Design review of a nanobody against ribosomal protein eL38

The site on the eukaryotic large ribosomal subunit protein eL38 posed a problem of mixed chemistry. Leucines and prolines lay among lysines, an arginine and exposed backbone where a helix ran out into a loop, so a binder had to cover nonpolar surface while finding partners for the polar groups beside it. All structures and binding effects described here were predicted by computer, and none was measured.

Target sequence: MPKQITEIKDFLVLARRKDAKIVKIKKNSLNVKFKVRCSRYLFTLVVNDKDKAEKLKQSLPPGIQVIELK

Starting nanobody: QVQLVESGGGLVQAGDSLRLSCAASGLTISKYNVGWFRQAPGREREFVASITLLDFVYYGTDSVKGRFAISRDNAKNTMYLQMNSLKPEDTAVYYCAAIRKVGGEMIVDYWGQGTQVTVSS

This is the structural model for those sequences.
């Protein structure tokens, strides 16, 4: 089930869960979307600032797979 | 030239505390992910703790979580590892590191020289 969240800190809490396996990152013309699946939910964070998006990418938990999409 | 210099290691007894320091020169630690790794004799170097450039903290195993605390002082360009309730299995050479994430992997750009921590029973 898709869910949108708004805070970077909340996304990082989700990404630290044991059931979070993959973070997908998609750069769009207006924003960067970060997606993580936890249990049956797909959580999406939309980051409008590309510098903040790069900092978030660098702050992802160790051991999680990161896939950058076109 | 980038240098990371560890200090604060030593010989202590089980249950003691130590604080390791890592002084950086040639880089600004607030702009990096920084962390600590350790290597016991005959074992692979293992991840202990990191603090990201957004100040999020990660620990390598549950056995160190709650006992160890990573921090940094950006004004002193120094990071720290507070180690409490030390156990003999914590005996290792501890290295500080400047880290990048590439894909999903931690890549260490710079290593410190290492400081020995020995915990006797």
């Amino acid at each position: 089930m898709p869910k949108q969240i708004t805070e970077i800190k909340d996304f990082l809490v989700l990404a630290r869960r044991k059931d979070a396996k993959i973070v997908k990152i998609k750069k769009n013309s207006l924003n960067v979307k970060f997606k993580v699946r936890c249990s049956r939910y797909l959580f999406t964070l939309v980051v409008n600032d590309k510098d903040k998006a790069e900092k978030l990418k660098q702050s992802l938990p160790p051991g999680i797979q990161v896939i950058e999409l076109k | 030239q980038v240098q990371l210099v560890e200090s604060g290691g030593g010989l202590v007894q089980a249950g003691d505390s130590l604080r390791l320091s890592c002084a950086a020169s040639g880089l600004t630690i607030s702009k990096y992910n920084v962390g600590w790794f350790r290597q016991a004799p005959g074992r692979e170097r293992e991840f202990v703790a990191s603090i990201t450039l957004l100040d999020f903290v990660y620990y390598g195993t549950d056995s160190v979580k709650g006992r160890f605390a990573i921090s940094r002082d950006n004004a002193k360009n120094t990071m720290y590892l507070q180690m409490n309730s030390l156990k003999p299995e914590d005996t290792a050479v501890y290295y500080c590191a400047a880290i990048r994430k590439v894909g999903g992997e931690m890549i260490v750009d710079y290593w410190g020289q290492g400081t020995q921590v020995t915990v006797s029973s």

Residues are numbered sequentially along each chain, with no antibody numbering scheme. In the starting model, the binder's CDR2 supplied most of the interface. Its Y58 lay against target R16, L60, P61 and P62 and hydrogen-bonded to the backbone of target S59, a residue that binder T52 also bonded to. Binder L53 and L54 rested on the helix carrying target K55, and binder F56 covered target K9 and L12. From the other binder loops, N33 in CDR1 and K101 in CDR3 converged on target Q58.

The first mutant carried Y58F and was predicted to bind far worse than the running best, then the starting design. Phenylalanine kept the ring but lacked the hydroxyl, the likely partner of the target S59 backbone. No reliable binding pose emerged, so the loss of that hydrogen bond was only an inferred cause.

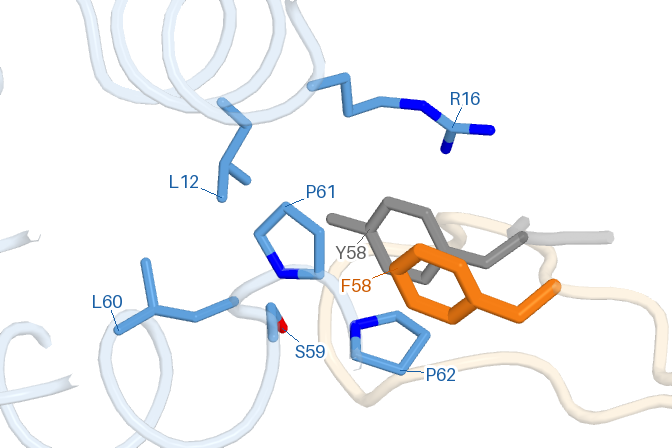
Binder mutation Y58F beside target R16, S59 and P62, with the old side chain in gray, the new one in orange and target residues in blue. Dashes in these pictures mark polar contacts in a single prediction; the description keeps to bonds found in a majority of the models.

Predicted binding strength for the mutant combining T52L, V57W and Y58I was far lower than for the running best. These CDR2 mutations removed the hydroxyls facing target S59 and put a bulky indole where the binder backbone had bonded to target R16. The complex could not be modelled with confidence, and the damage could not be apportioned among the mutations.

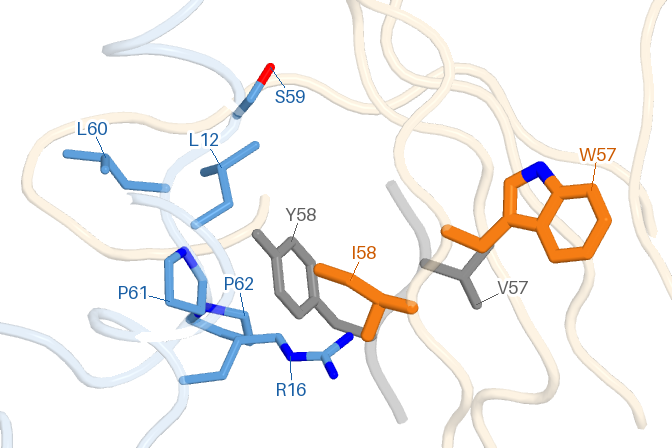
Binder mutations Y58I and V57W near target L12, R16 and S59 to P62.

The binder next received N33S, T52I and K101L, and the computed outcome was a steep decline in binding. Binder N33 had hydrogen-bonded to the backbone of target Q58, T52 to target S59, and K101 to the backbone of target P61. Serine shortened the reach at the first position, and the other replacements had no polar side-chain groups. Weakening polar contacts in all three loops at once may have been the trouble, though there was no dependable pose to inspect.

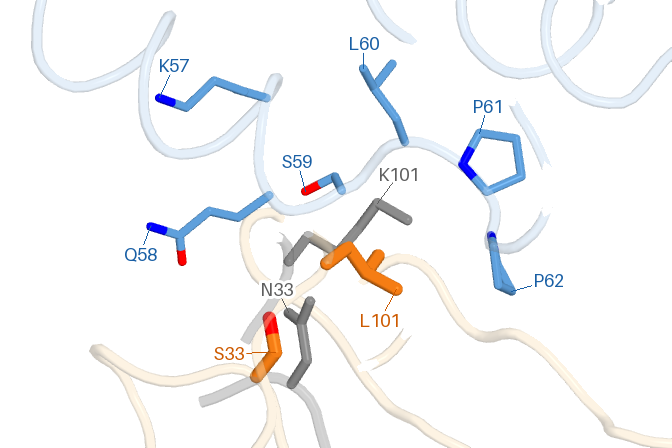
Binder mutations K101L and N33S along target K57 to P62.

It appeared from the prediction that Y58F, K101V and G103L together left affinity about where it was. Binder F58 stayed against target R16 and S59 to P62, without the tyrosine's hydrogen bond. Binder V101 kept its backbone bond and packing with target Q58 but let go of L60 and P61. Binder L103 lay on target V66 and E68, where glycine had only grazed V66, and binder N33 gained packing on target Q58. Since Y58F alone had fared so badly, the CDR3 mutations apparently compensated, singly or jointly. The starting design remained the running best.

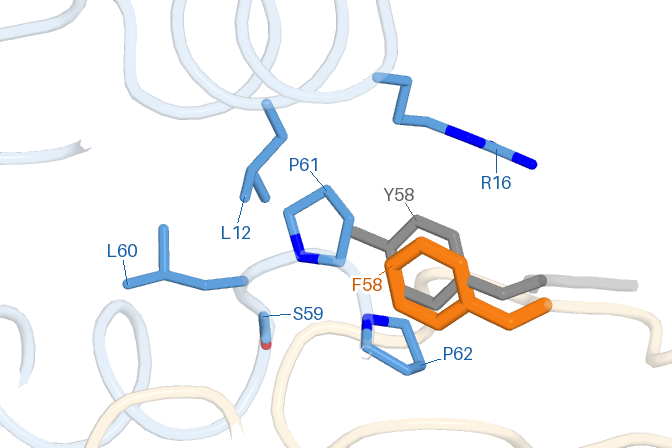
The Y58F mutation of this triple mutant, with target L12, R16 and S59 to P62.

Modelled binding to the target under Y58I alone was severely impaired. Isoleucine offered neither the hydroxyl for target S59 nor the flat ring that had lain against R16 and the prolines, and no credible pose was found. Aromatic faces generally pair well with proline and arginine, which suggested that hydrophobicity alone was insufficient here.

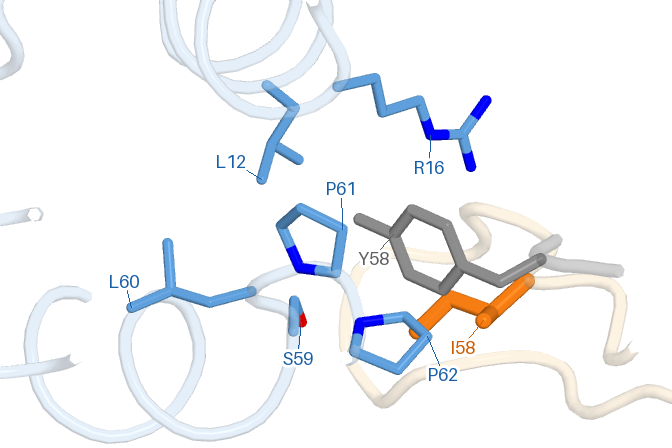
Binder mutation Y58I among target R16, S59, L60, P61 and P62.

Versus the running best, L53I was predicted to bind better. Leucine at this CDR2 position had touched target K55 and Q58, whereas isoleucine touched only K55, so the contacts did not explain the gain. Branching nearer the backbone may have steadied the loop. L53I was carried forward.

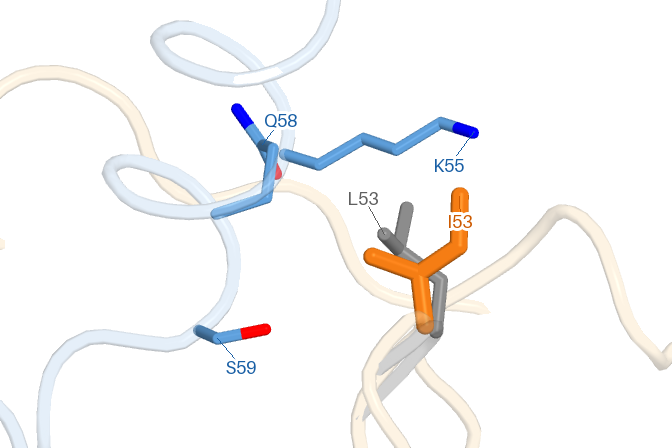
Binder mutation L53I next to target K55, Q58 and S59.

For the mutant adding N33T, Y58L and K101H, computed binding strength fell far below that of the new running best. The mutations shortened the side chain bonded to the target Q58 backbone, removed the ring beside the target prolines and replaced the lysine that had reached target P61. With no trustworthy pose, their separate effects stayed unresolved.

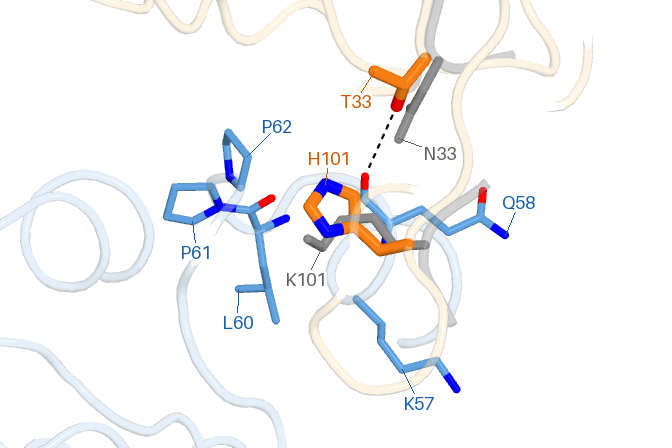
Binder mutations K101H and N33T near target K57, Q58 and L60 to P62.

Another mutant introduced N33S, K101Y and G104L, and the result was a large decline in predicted binding. Binder N33 and K101 had held target Q58, while G104 in CDR3 had only brushed target G63, I64 and V66. Leucine might have crowded that stretch or restricted a turn that needed glycine. However, the nanobody could not be placed reliably, and the other mutations were equally plausible causes.

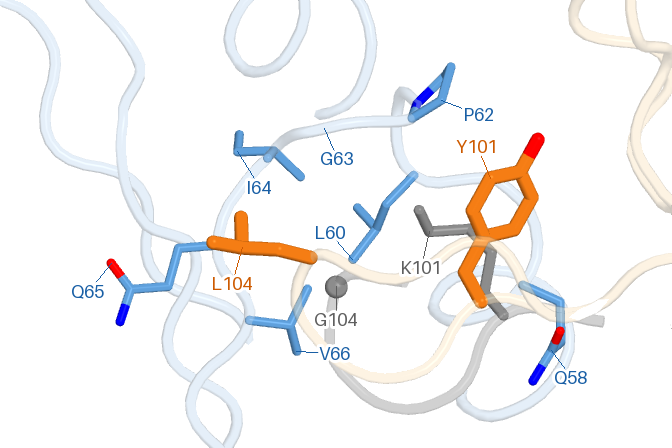
Binder mutations K101Y and G104L with target Q58, L60 and P62 to V66.

V57I seemed to leave the expected affinity essentially unchanged. This CDR2 residue hydrogen-bonded to target R16 through its backbone both before and after, so an extra side-chain carbon presumably had little to act on. The mutation was not kept.

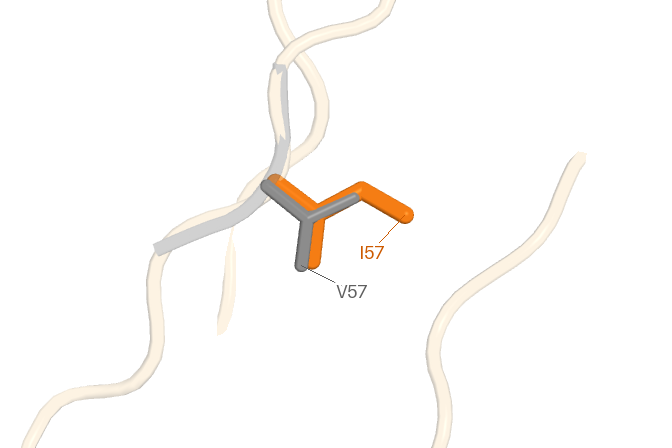
Binder mutation V57I, with no target residue close enough to be drawn.

Under Y58F, G103Y and G104Q, predicted binding was badly impaired. The binder lost the hydroxyl directed at target S59, and large side chains replaced CDR3 glycines that had skimmed the target around V66. No convincing complex formed in the model. Unlike K101V with G103L, this CDR3 pair evidently did not offset the phenylalanine.

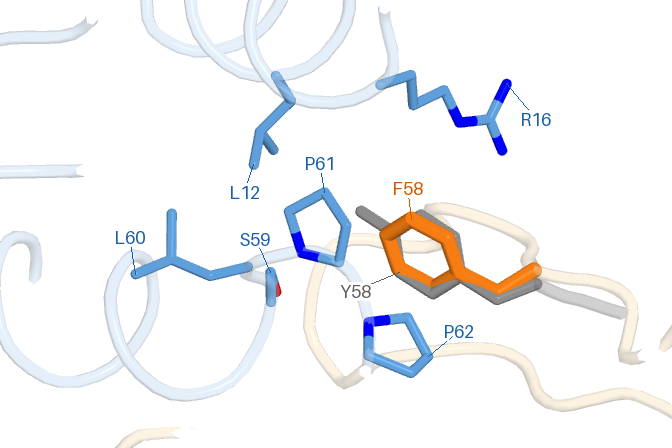
The Y58F mutation of this combination, beside target L12, R16 and S59 to P62.

Compared with the running best, Y58L alone was computed to bind far worse. Like isoleucine, leucine gave no reliable pose in place of the tyrosine's contacts with target R16 and S59 to P62. The failure of both aliphatic shapes strengthened the inference that this patch favored an aromatic ring, preferably with a hydroxyl.

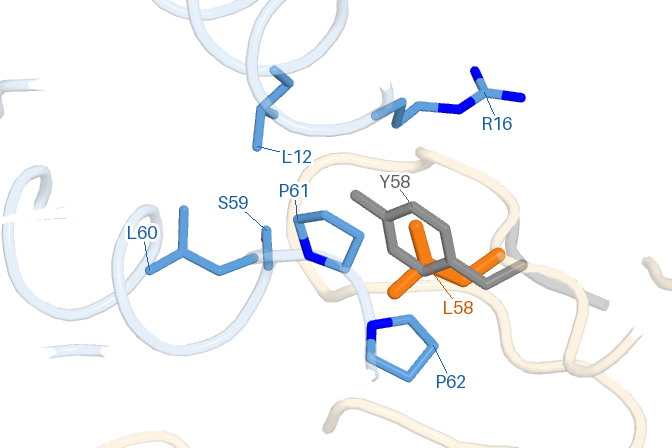
Binder mutation Y58L facing target R16 and S59 to P62.

Binding strength for the K101S mutant was predicted to be higher than for the running best. Serine kept the backbone hydrogen bond and packing with target Q58 while giving up the lysine's contacts with L60 and P61. Further along CDR3, backbone-to-backbone hydrogen bonds appeared between binder G103 and target V66 and between binder G104 and target G63. Binder L54 also gained contact with target L56. The smaller residue may have let CDR3 settle against the target's main chain. K101S joined L53I in the running best.

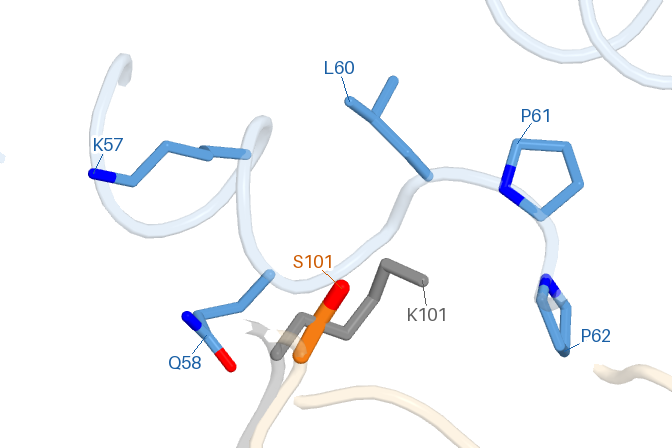
Binder mutation K101S beside target K57, Q58 and L60 to P62.

The same position was then changed by S101H, and the outcome was a decline in modelled binding. Histidine retained the contacts with target Q58, added packing on P62 and hydrogen-bonded to the L60 backbone, but the bond between binder G103 and target V66 disappeared. The rigid, polar ring may have won its local contacts at the expense of the loop's overall fit. Serine stayed.

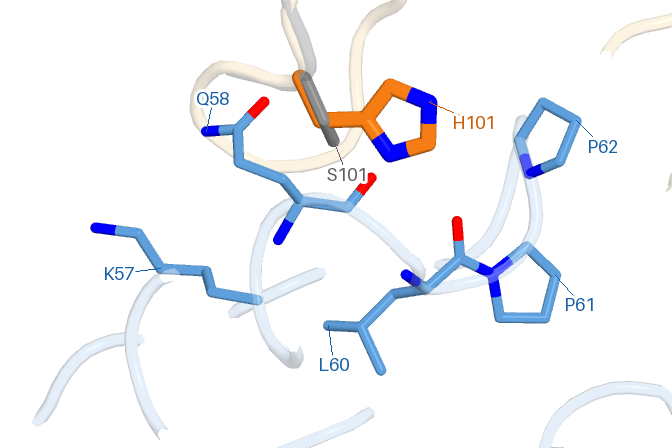
Binder mutation S101H with target Q58, L60, P61 and P62.

It appeared that F56Y, S101L and G103R together left predicted affinity higher. Binder L101 kept the backbone bond to target Q58 and lay against Q58, L60 and P62, a reasonable match of nonpolar surfaces. Binder Y56 touched only target L12, where phenylalanine in the running best had also reached I8 and K9. Binder R103 lost the backbone bond to target V66 and made only glancing contact with I64, V66 and E68, although attraction to the glutamate was conceivable. Binder L54 no longer met target L56.

With these losses, the contacts explained the gain only in part, and no mutation could be credited alone. The result did show that the bond to target V66 was dispensable, and that leucine at binder position 101, earlier part of a poor mutant, was acceptable in other company. All three mutations were carried forward.

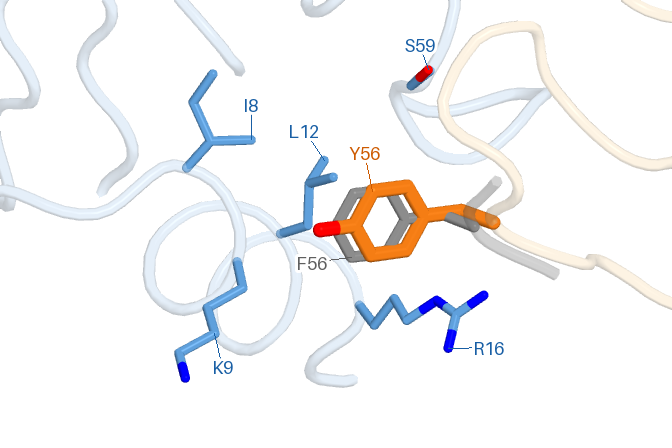
Binder mutation F56Y near target I8, K9, L12, R16 and S59.

Computed binding under L54F was greatly impaired. Leucine at this CDR2 position had rested on target K55 and S59, and phenylalanine kept both while also reaching I8 and L56. The added contacts did not account for the decline, though a ring wedged between the target's helical segments might have strained the surrounding fit. Leucine was retained.

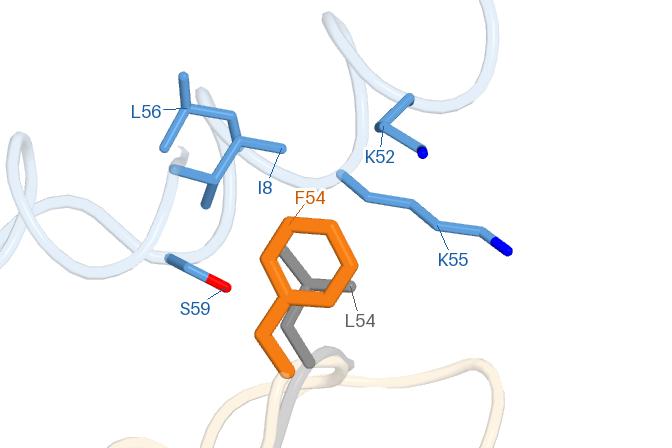
Binder mutation L54F among target I8, K52, K55, L56 and S59.

Against the running best, T52H was predicted to bind far worse. The small CDR2 threonine had both touched and hydrogen-bonded to target S59, and with histidine no dependable pose was obtained. The ring was probably too large for so close an approach. That reading also fitted the poor mutants containing T52L and T52I, although those had carried other mutations.

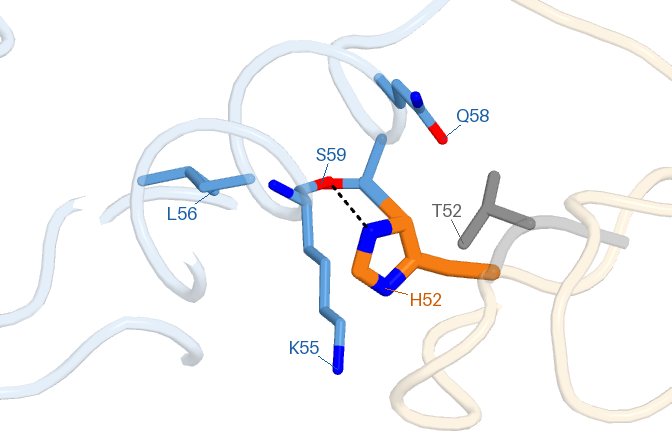
Binder mutation T52H beside target K55, L56, Q58 and S59.

Expected binding strength for the I53V mutant was about level with the running best. Valine preserved the contact with target K55, suggesting that isoleucine's extra carbon mattered little and that the beta branch they shared was what set them apart from leucine. Isoleucine was kept.

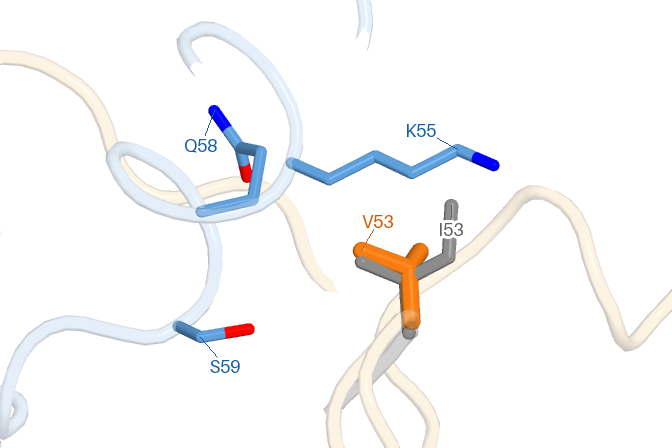
Binder mutation I53V next to target K55, Q58 and S59.

The best design overall carried L53I, F56Y, K101L and G103R, with position 101 having passed through serine. It was predicted to bind far better than the starting nanobody, and its interface was modelled with moderate confidence.

Final sequence: QVQLVESGGGLVQAGDSLRLSCAASGLTISKYNVGWFRQAPGREREFVASITILDYVYYGTDSVKGRFAISRDNAKNTMYLQMNSLKPEDTAVYYCAAIRLVRGEMIVDYWGQGTQVTVSS

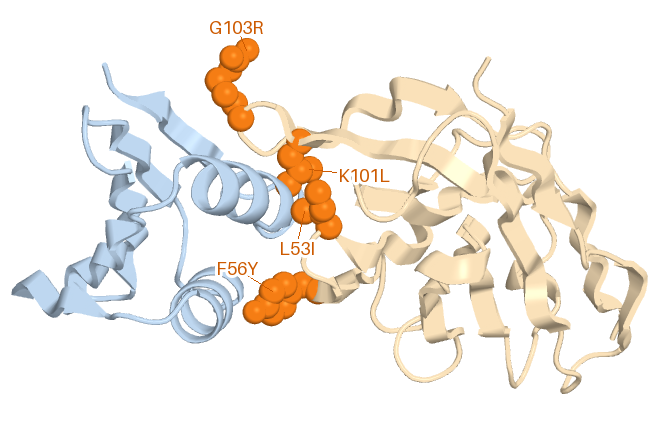
The whole final complex, with the target in pale blue, the binder in pale orange and the side chains that differ from the start as orange spheres.

Taken together, the predictions favored a binder anchored on target Q58 to P62. In CDR2 this meant tyrosine at binder position 58, with its ring against target R16 and the prolines and a hydrogen bond to the S59 backbone, supported by a small, hydroxyl-bearing threonine at binder position 52. Around that core, the favored binder residues were isoleucine or valine at 53, leucine at 54 and an aromatic residue at 56 over target L12, while binder position 57 worked through its backbone. Binder N33 seemed worth keeping for its bond to target Q58, though it was never changed alone.

CDR3 offered more latitude. At binder position 101, the predictions favored serine, or leucine in the company of Y56 and R103, with the backbone bond to target Q58 intact. The best design also kept binder G104 bonded to target G63 and had binder M106 against target P62. The choices to avoid in the binder were aliphatic residues at 58, phenylalanine there without compensation, bulky rings at 52 or 54 and histidine at 101. Replacing G104 was also suspect, although only combined mutants tested it. Extra contacts from a larger side chain were not in themselves a sign of better predicted binding.